User: How can a small protein hold on to a surface where greasy side chains lie among charged ones? The target is a bacterial thioesterase superfamily protein, and the binder is a 90-residue minibinder.

Target sequence: MGAQGFLKGAALHRVELDVRVADLNYGNHLGNDSVLAYFHQGRVALLEGLGWSELDVGGAGLIMRSSEVDYRAQALLFDKLQLDIGVAMSARARCRFEYRLARPRDRVLIATGITSMAFFDYGRQRAARPPAQFVNRIDQLNRV

Starting binder: GRVYDVNLRVSVESPVDLNPDVESATGDMTRIEDSPDEPGLRTATVTVTILDRAGRRTVRVKEVPYVPADGDSLEDIAFIAIALAIQELQ

Backbone model:
């Protein structure tokens, strides 16, 4: 389930989520901005599990270059969702996160997404190259 | 240091992940300078124009230092400038 369907890498992390009242839009469905917040939570959780944060992945941090989201189905209050997240190097100076948000109860795909990241040294306030530790670790995790 | 003229424009539509109140933004990179104090460092100057959903336009000038390398994308530097400028609107 988790790894299949990702464009460049495998799912490396899974988050279980309950749809909360605060996540709803005016139509009483999971809001599009809430999906983005779930993706963000998953991204941070993946990095935390590796000993990193968005601000520091081994000497430089991440900054969002672009994102794409495909909204497939609506979700309702108290729905139990499953978010799969992966990350891979996508170019010499970029990585990408991939997201798959699903409702396992009925096997419905709620949304998918891609976040393209550049590297930024927040301490020195300059663009950065990908830290070697990060590249090596991500490549290792994706080898299976 | 040396100054290089550049003509590069990038745009972002509905950057909701960065700021849901922003409708669009453009980054215009017209100038790169060698750093006089650090060999090999350059600074790209990017003028970022942000249109919010209330119709307000904000202009920020971002200076983004970087170290040139084979395979660099100046578009990436311009997108970084946009991201920094949008983050400052909070």
């Amino acid at each position: 389930m988790g790894a299949q369907g990702f464009l460049k890498g495998a799912a490396l992390h899974r988050v279980e989520l309950d749809v909360r009242v605060a996540d709803l839009n005016y139509g009483n469905h999971l809001g599009n901005d809430s999906v983005l917040a779930y993706f963000h939570q998953g991204r941070v959780a993946l990095l935390e599990g590796l000993g990193w944060s968005e601000l520091d992945v081994g000497g430089a941090g991440l900054i969002m270059r672009s994102s794409e989201v495909d909204y497939r189905a609506q979700a309702l209050l108290f729905d139990k969702l499953q978010l799969d997240i992966g990350v891979a190097m996508s170019a010499r100076a970029r990585c990408r996160f991939e997201y798959r948000l699903a409702r396992p109860r009925d096997r419905v795909l709620i949304a998918t997404g891609i976040t393209s990241m550049a590297f930024f040294d927040y301490g020195r306030q300059r663009a950065a190259r990908p830290p070697a530790q990060f590249v090596n670790r991500i490549d290792q995790l994706n080898r299976v | 240091g040396r100054v290089y003229d550049v003509n590069l424009r990038v745009s972002v539509e509905s950057p909701v992940d960065l700021n849901p109140d922003v409708e669009s933004a453009t980054g215009d990179m017209t100038r790169i300078e060698d750093s006089p104090d650090e060999p090999g460092l350059r600074t790209a100057t990017v003028t970022v124009t942000i249109l919010d959903r209330a119709g307000r336009r904000t202009v920020r000038v971002k200076e983004v230092p970087y170290v040139p390398a084979d395979g660099d994308s100046l578009e990436d530097i311009a997108f970084i400038a946009i991201a920094l400028a949008i983050q400052e609107l909070q």

Model: Burying nonpolar surface can pay, but a charge stripped of its water usually needs a partner, so each substitution has to suit its neighbors. The effects I describe come from predicted structures, and real binding may differ. Each candidate is compared with the template, the best design up to that point.

User: What does Asp17Leu + Asp76Pro do to the binder?

Model: The calculation strongly disfavors it. In the template, loop residue Asp17 lies against the target's Met64, while Asp76, in the first helix, forms salt bridges with the target's Arg65 and Arg94. The candidate has no reliable docked arrangement. Proline removes that charge and can strain a helix, but the substitutions cannot be judged separately.

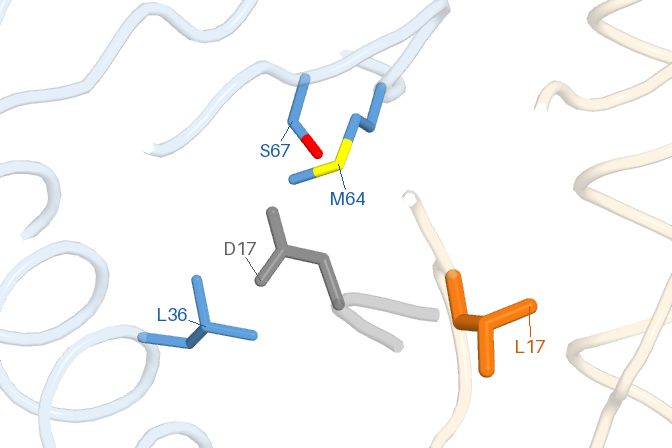
Asp17Leu, overlaid on the template's pose near the target's Leu36, Met64 and Ser67, with the old side chain gray, the new one orange and target residues blue. Only one of the repeated predictions is pictured each time, with dashes for its possible hydrogen bonds; only those that persist from model to model count as bonds in the text.

User: And Pro68Ala + Asp76Tyr?

Model: This pair is also strongly disfavored, and its placement on the target is uncertain. Pro68, in a binder loop, has no consistent contact to lose. Tyrosine at 76 offers the arginines a ring and a hydroxyl but no negative charge, a plausible cause, though the loop change could contribute.

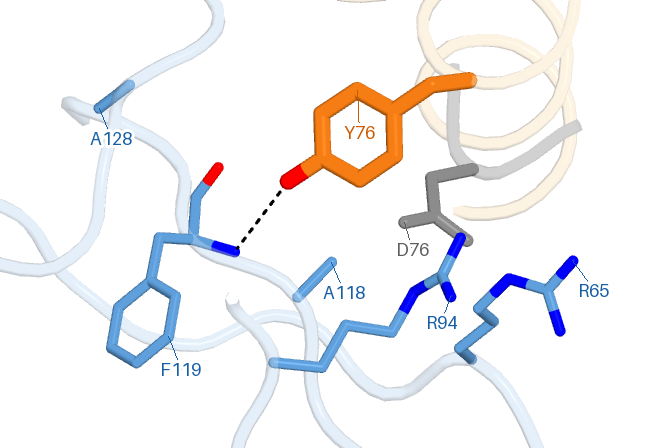
Asp76Tyr with the target's Arg65, Arg94, Ala118, Phe119 and Ala128.

User: What about Asp76Ala alone?

Model: It is strongly disfavored. Again the binder cannot be placed with confidence. Alanine is small and suits helices, so crowding and backbone strain are unlikely explanations. The inference is that the interface depends on the carboxylate pairing with Arg65 and Arg94.

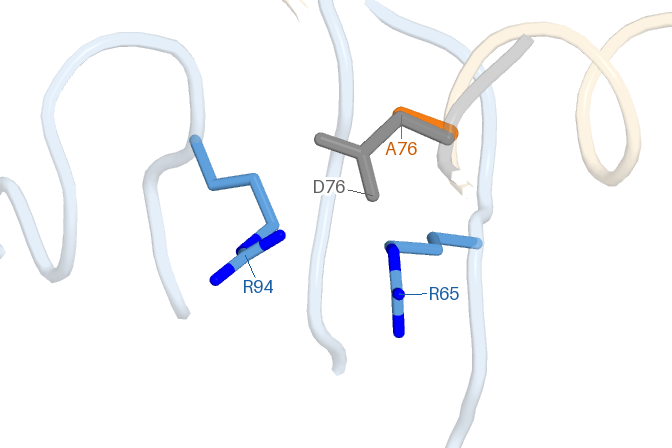
Asp76Ala, overlaid on the template's pose beside the target's Arg65 and Arg94.

User: How does Leu41Val + Asp70Asn fare?

Model: The calculation disfavors this loop pair. Leu41 rests against the target's Arg126, which the shorter valine only grazes. Asp70 has no consistent partner, whereas Asn70 lies against the target's Arg129 and hydrogen-bonds to it. Lost packing or lost negative charge might outweigh that gain.

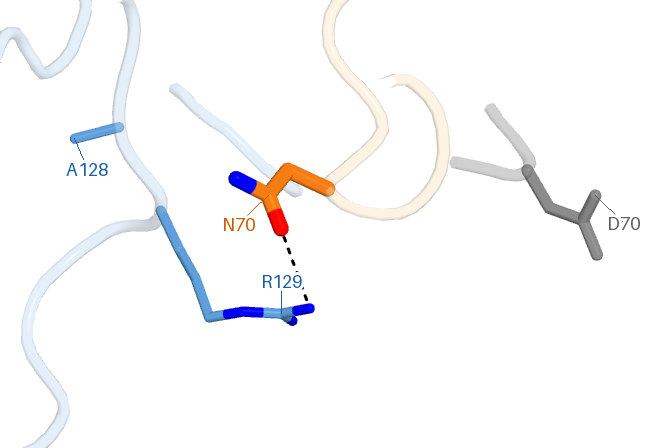
Asp70Asn near the target's Ala128 and Arg129, with the earlier binder overlaid on the new pose.

User: What happens with Leu41Tyr + Ala69Glu?

Model: This candidate is favored and becomes the template. Tyr41 keeps the packing against Arg126 and adds a hydrogen bond to it. Ala69 only brushes Arg129, and Glu69 finds no regular partner, though it adds negative charge toward an arginine-rich surface. Elsewhere, the binder's Asp70 settles against Arg129, and Asp76 stops packing against Arg94 while keeping the salt bridge. Either substitution could be responsible.

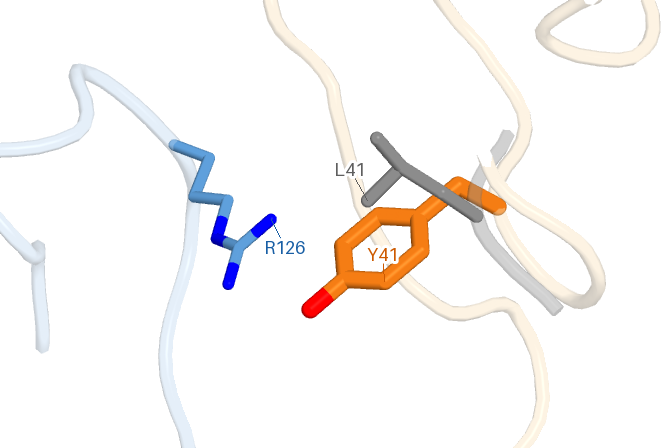
Leu41Tyr beside the target's Arg126.

User: On that template, what does Asp76Gly do?

Model: It is strongly disfavored by the calculation. The aspartate's pairing with Arg65 and Arg94 is removed, and no dependable pose emerges. Glycine can loosen a helix, but alanine fares badly here too, so the missing carboxylate is the simpler explanation.

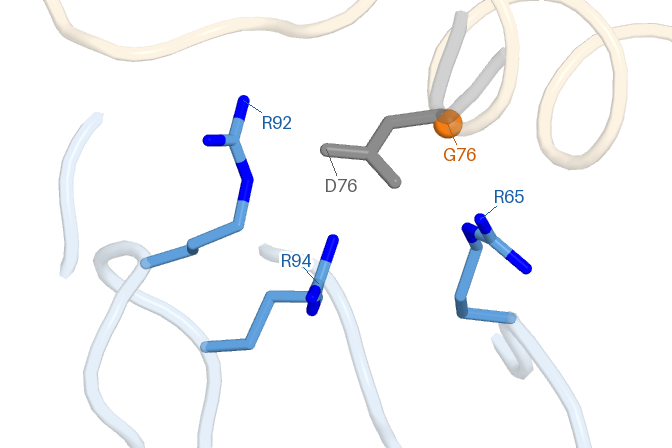
Asp76Gly, overlaid on the template's pose near the target's Arg65, Arg92 and Arg94.

User: And Gly71Asp?

Model: That substitution is disfavored. Gly71, in a binder loop, only skims the target's Arg92, while aspartate packs against it without forming a salt bridge. The added contact does not explain the outcome. Perhaps the loop needs a backbone shape that glycine adopts more easily.

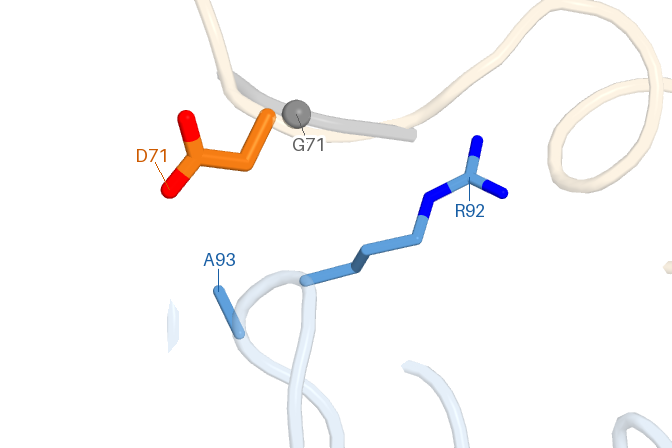
Gly71Asp beside the target's Arg92 and Ala93.

User: What comes of Asp72Phe + Ala83Trp?

Model: The calculation strongly disfavors the combination. Loop residue Asp72 hardly reaches the target's Ala127, whereas phenylalanine lies against Ala127 and Ala128. In the helix, Ala83 touches the target's Ile63; tryptophan keeps that contact, reaches Met64 and hydrogen-bonds to Tyr122. However, the binder's Leu18, Asp76 and Ile80 lose their packing against Met64, Arg65 and Ala118, respectively. The added bulk may disturb the surrounding fit, though neither ring can be singled out.

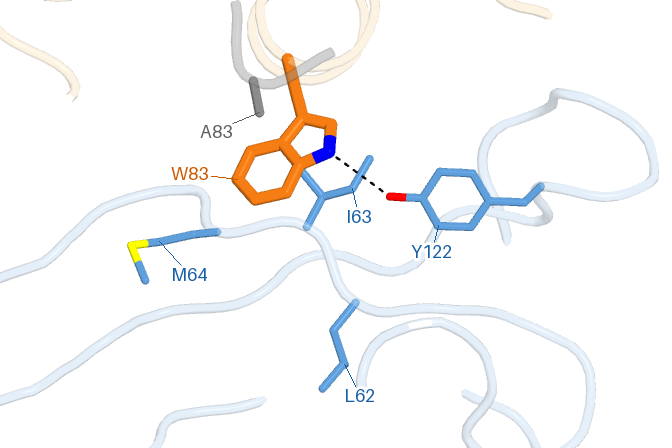
Ala83Trp among the target's Leu62, Ile63, Met64 and Tyr122.

User: How about Glu38Tyr?

Model: It is disfavored. Glu38 reaches from a binder loop to form a salt bridge with Arg126, and tyrosine makes only glancing contact. An aromatic ring can lie against arginine, but here it apparently does not make up for the lost charge pair.

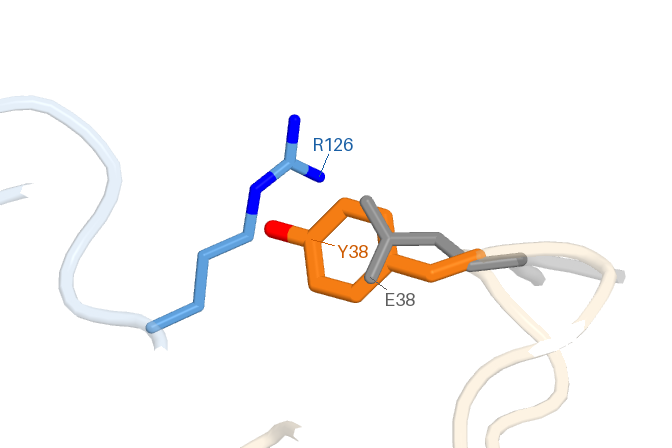
Glu38Tyr beside the target's Arg126.

User: What does Tyr41Asp do?

Model: The calculation is essentially indifferent, so the template keeps tyrosine. Packing and a hydrogen bond with Arg126 give way to a salt bridge with the same residue. Arginine has both a hydrocarbon stem and a charged tip, and these ways of engaging it seem roughly equivalent from position 41.

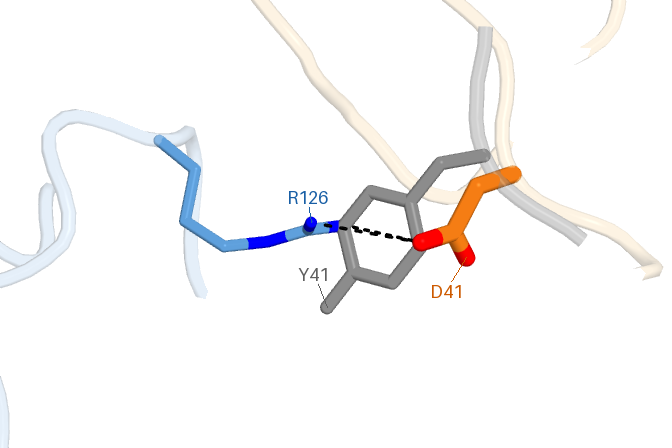
Tyr41Asp beside the target's Arg126.

User: And Glu38Asp + Leu84Lys?

Model: Together they are strongly disfavored, leaving no trustworthy pose. Aspartate keeps the charge of Glu38 but has less reach toward Arg126. Leu84, in the helix, sits against the target's Ile63 and Phe120, where lysine would bring a charge onto nonpolar surface. Either change could be costly.

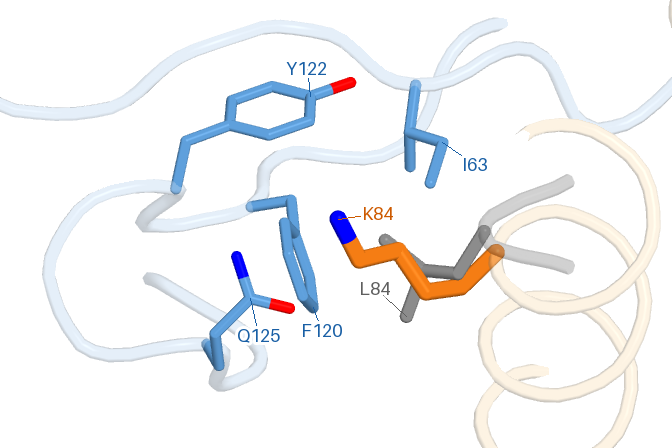
Leu84Lys near the target's Ile63, Phe120, Tyr122 and Gln125.

User: What is the result of Val64Ile + Asp76Ser?

Model: This candidate is strongly disfavored. The binder's Val64, on a strand, lightly touches the target's Phe120 and Ala127, and isoleucine only grazes Ala127. Ser76 hydrogen-bonds to Arg65 but cannot form the salt bridges with Arg65 and Arg94. Isoleucine's share is unknown, but the outcome fits the other replacements of Asp76, suggesting that a neutral hydrogen bond is not enough.

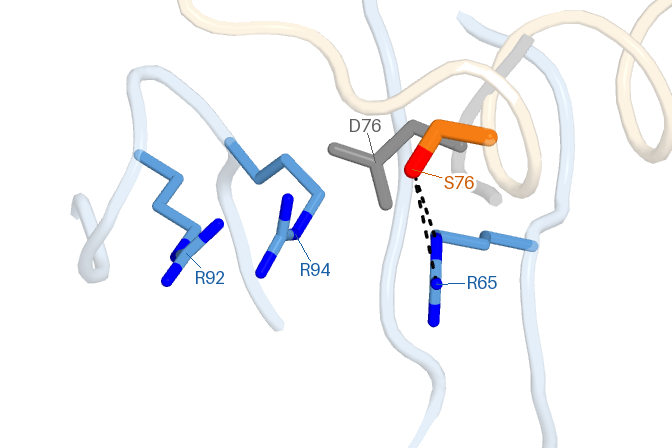
Asp76Ser near the target's Arg65, Arg92 and Arg94.

User: What about Asp72Asn?

Model: The calculation favors it, and it joins the template. Aspartate brushes Ala127, while asparagine brushes the target's Ala93, Ala127 and Ala128. The packing of the binder's Asp76 also shifts from Arg65 to Arg94. Such light contacts explain little, but a neutral amide may sit more comfortably beside alanines than an unpaired charge does.

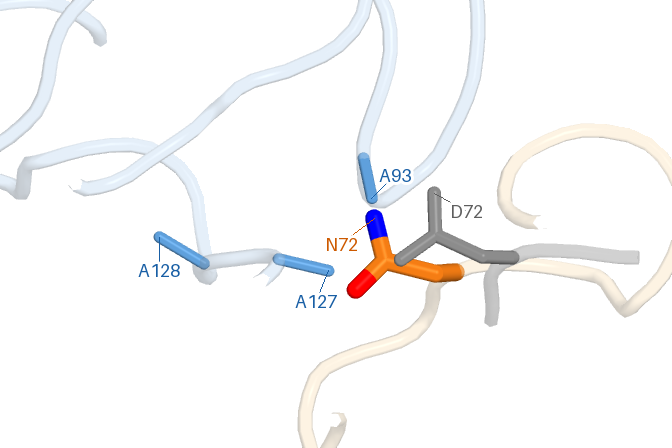
Asp72Asn near the target's Ala93, Ala127 and Ala128.

User: How does Asp17Asn + Leu84Ile compare?

Model: It is strongly disfavored. In the current template, Asp17 forms a salt bridge with the target's Arg43 and lies against Met64; asparagine loses the bridge and scarcely meets Met64. Ile84 keeps Phe120 but loses Ile63, perhaps because it branches closer to the backbone than leucine.

Elsewhere, the binder's Val16 leaves the target's Leu36, and Ile80 leaves Ile63 and Ala118. A new hydrogen bond from Asn72 to the Ala128 backbone and new packing of Phe79 against Met64 apparently do not compensate. The cost cannot be divided between the substitutions.

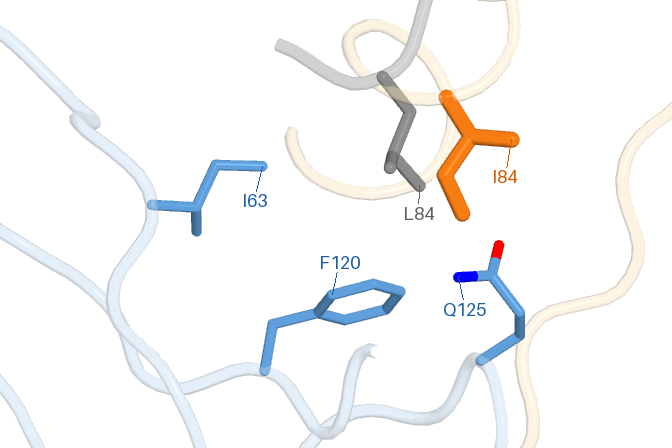
Leu84Ile near the target's Ile63, Phe120 and Gln125.

User: And Asn72His?

Model: It is neither favored nor disfavored, and asparagine stays. Histidine turns light touches on Ala93, Ala127 and Ala128 into real packing and hydrogen-bonds to the Ala128 backbone. The extra contact brings no clear advantage, which fits the idea that being polar and largely uncharged matters more here than size.

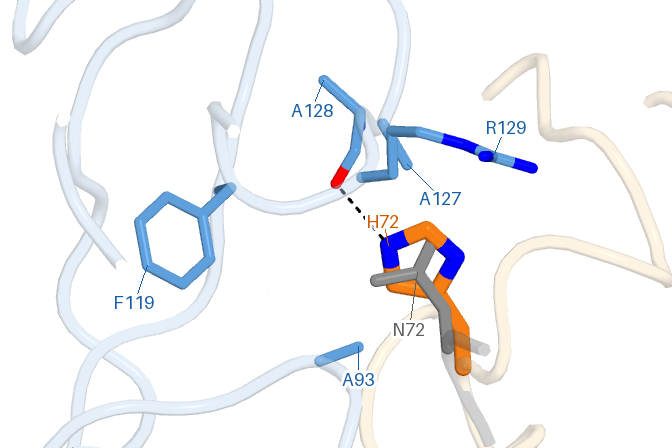
Asn72His among the target's Ala93, Phe119, Ala127, Ala128 and Arg129.

User: What does Ser14Gly + Tyr41Leu do?

Model: The pair is favored by the calculation and becomes the template. Neither serine nor glycine at loop position 14 makes a lasting target contact. In the preceding template, Tyr41 packs against Arg126 with no hydrogen bond, and leucine keeps that packing.

Other contacts rearrange: the binder's Arg53 forms a salt bridge with the target's Asp33, and Asn72 hydrogen-bonds to the Ala128 backbone, while Val16 leaves Leu36 and Asp17 leaves Met64. Glycine may let its loop settle differently, but neither substitution is tested alone.

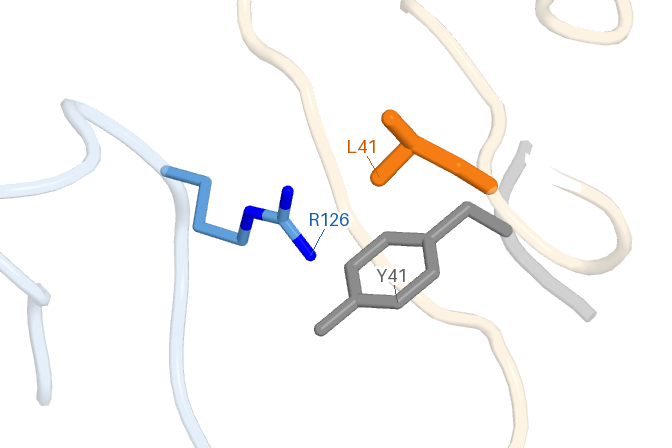
Tyr41Leu beside the target's Arg126.

User: Which design is best overall?

Model: That latest template, which the calculation strongly favors over the start, with a confidently predicted interface. It carries Ser14Gly + Ala69Glu + Asp72Asn, and position 41 is back to its original leucine.

Final binder: GRVYDVNLRVSVEGPVDLNPDVESATGDMTRIEDSPDEPGLRTATVTVTILDRAGRRTVRVKEVPYVPEDGNSLEDIAFIAIALAIQELQ

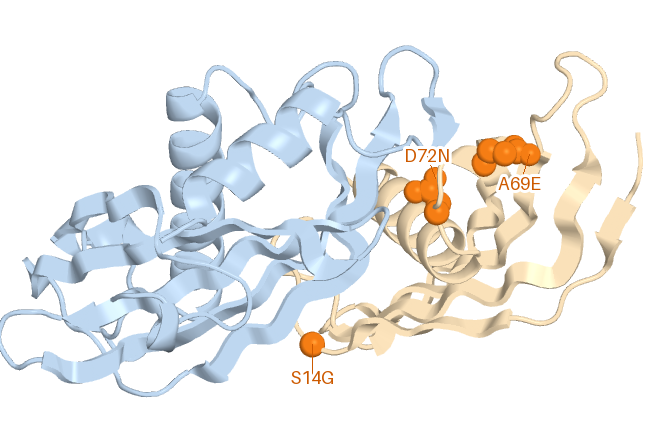
The whole final complex, with the target pale blue, the binder pale orange and side chains that differ from the start shown as orange spheres.

User: So what does this target want from a binder?

Model: Above all, the predictions favor aspartate at binder position 76, paired with the target's Arg65 and Arg94. On the same helix, they keep Ile80, Ala83 and Leu84 over the nonpolar patch formed by the target's Ile63, Ala118 and Phe120, with Phe79 against Arg65.

Around that core, the favored design pairs the binder's Glu38 with Arg126, Asp17 with Arg43, Asp70 with Arg129, and Arg53 with Asp33. Its Pro65 makes a backbone hydrogen bond with Ala127, and Leu18 covers Met64, though neither is varied. Position 41 can meet Arg126 with leucine, tyrosine or aspartate, and position 72 does well with asparagine or histidine.

The predictions argue against removing the charge at 76, replacing Glu38 with tyrosine, or putting aspartate in place of Gly71. Tryptophan at 83 and lysine or isoleucine at 84 are suspect too, although they appear only in paired substitutions. What the calculation favors is acids placed where they can pair with arginines, around a closely fitted nonpolar patch.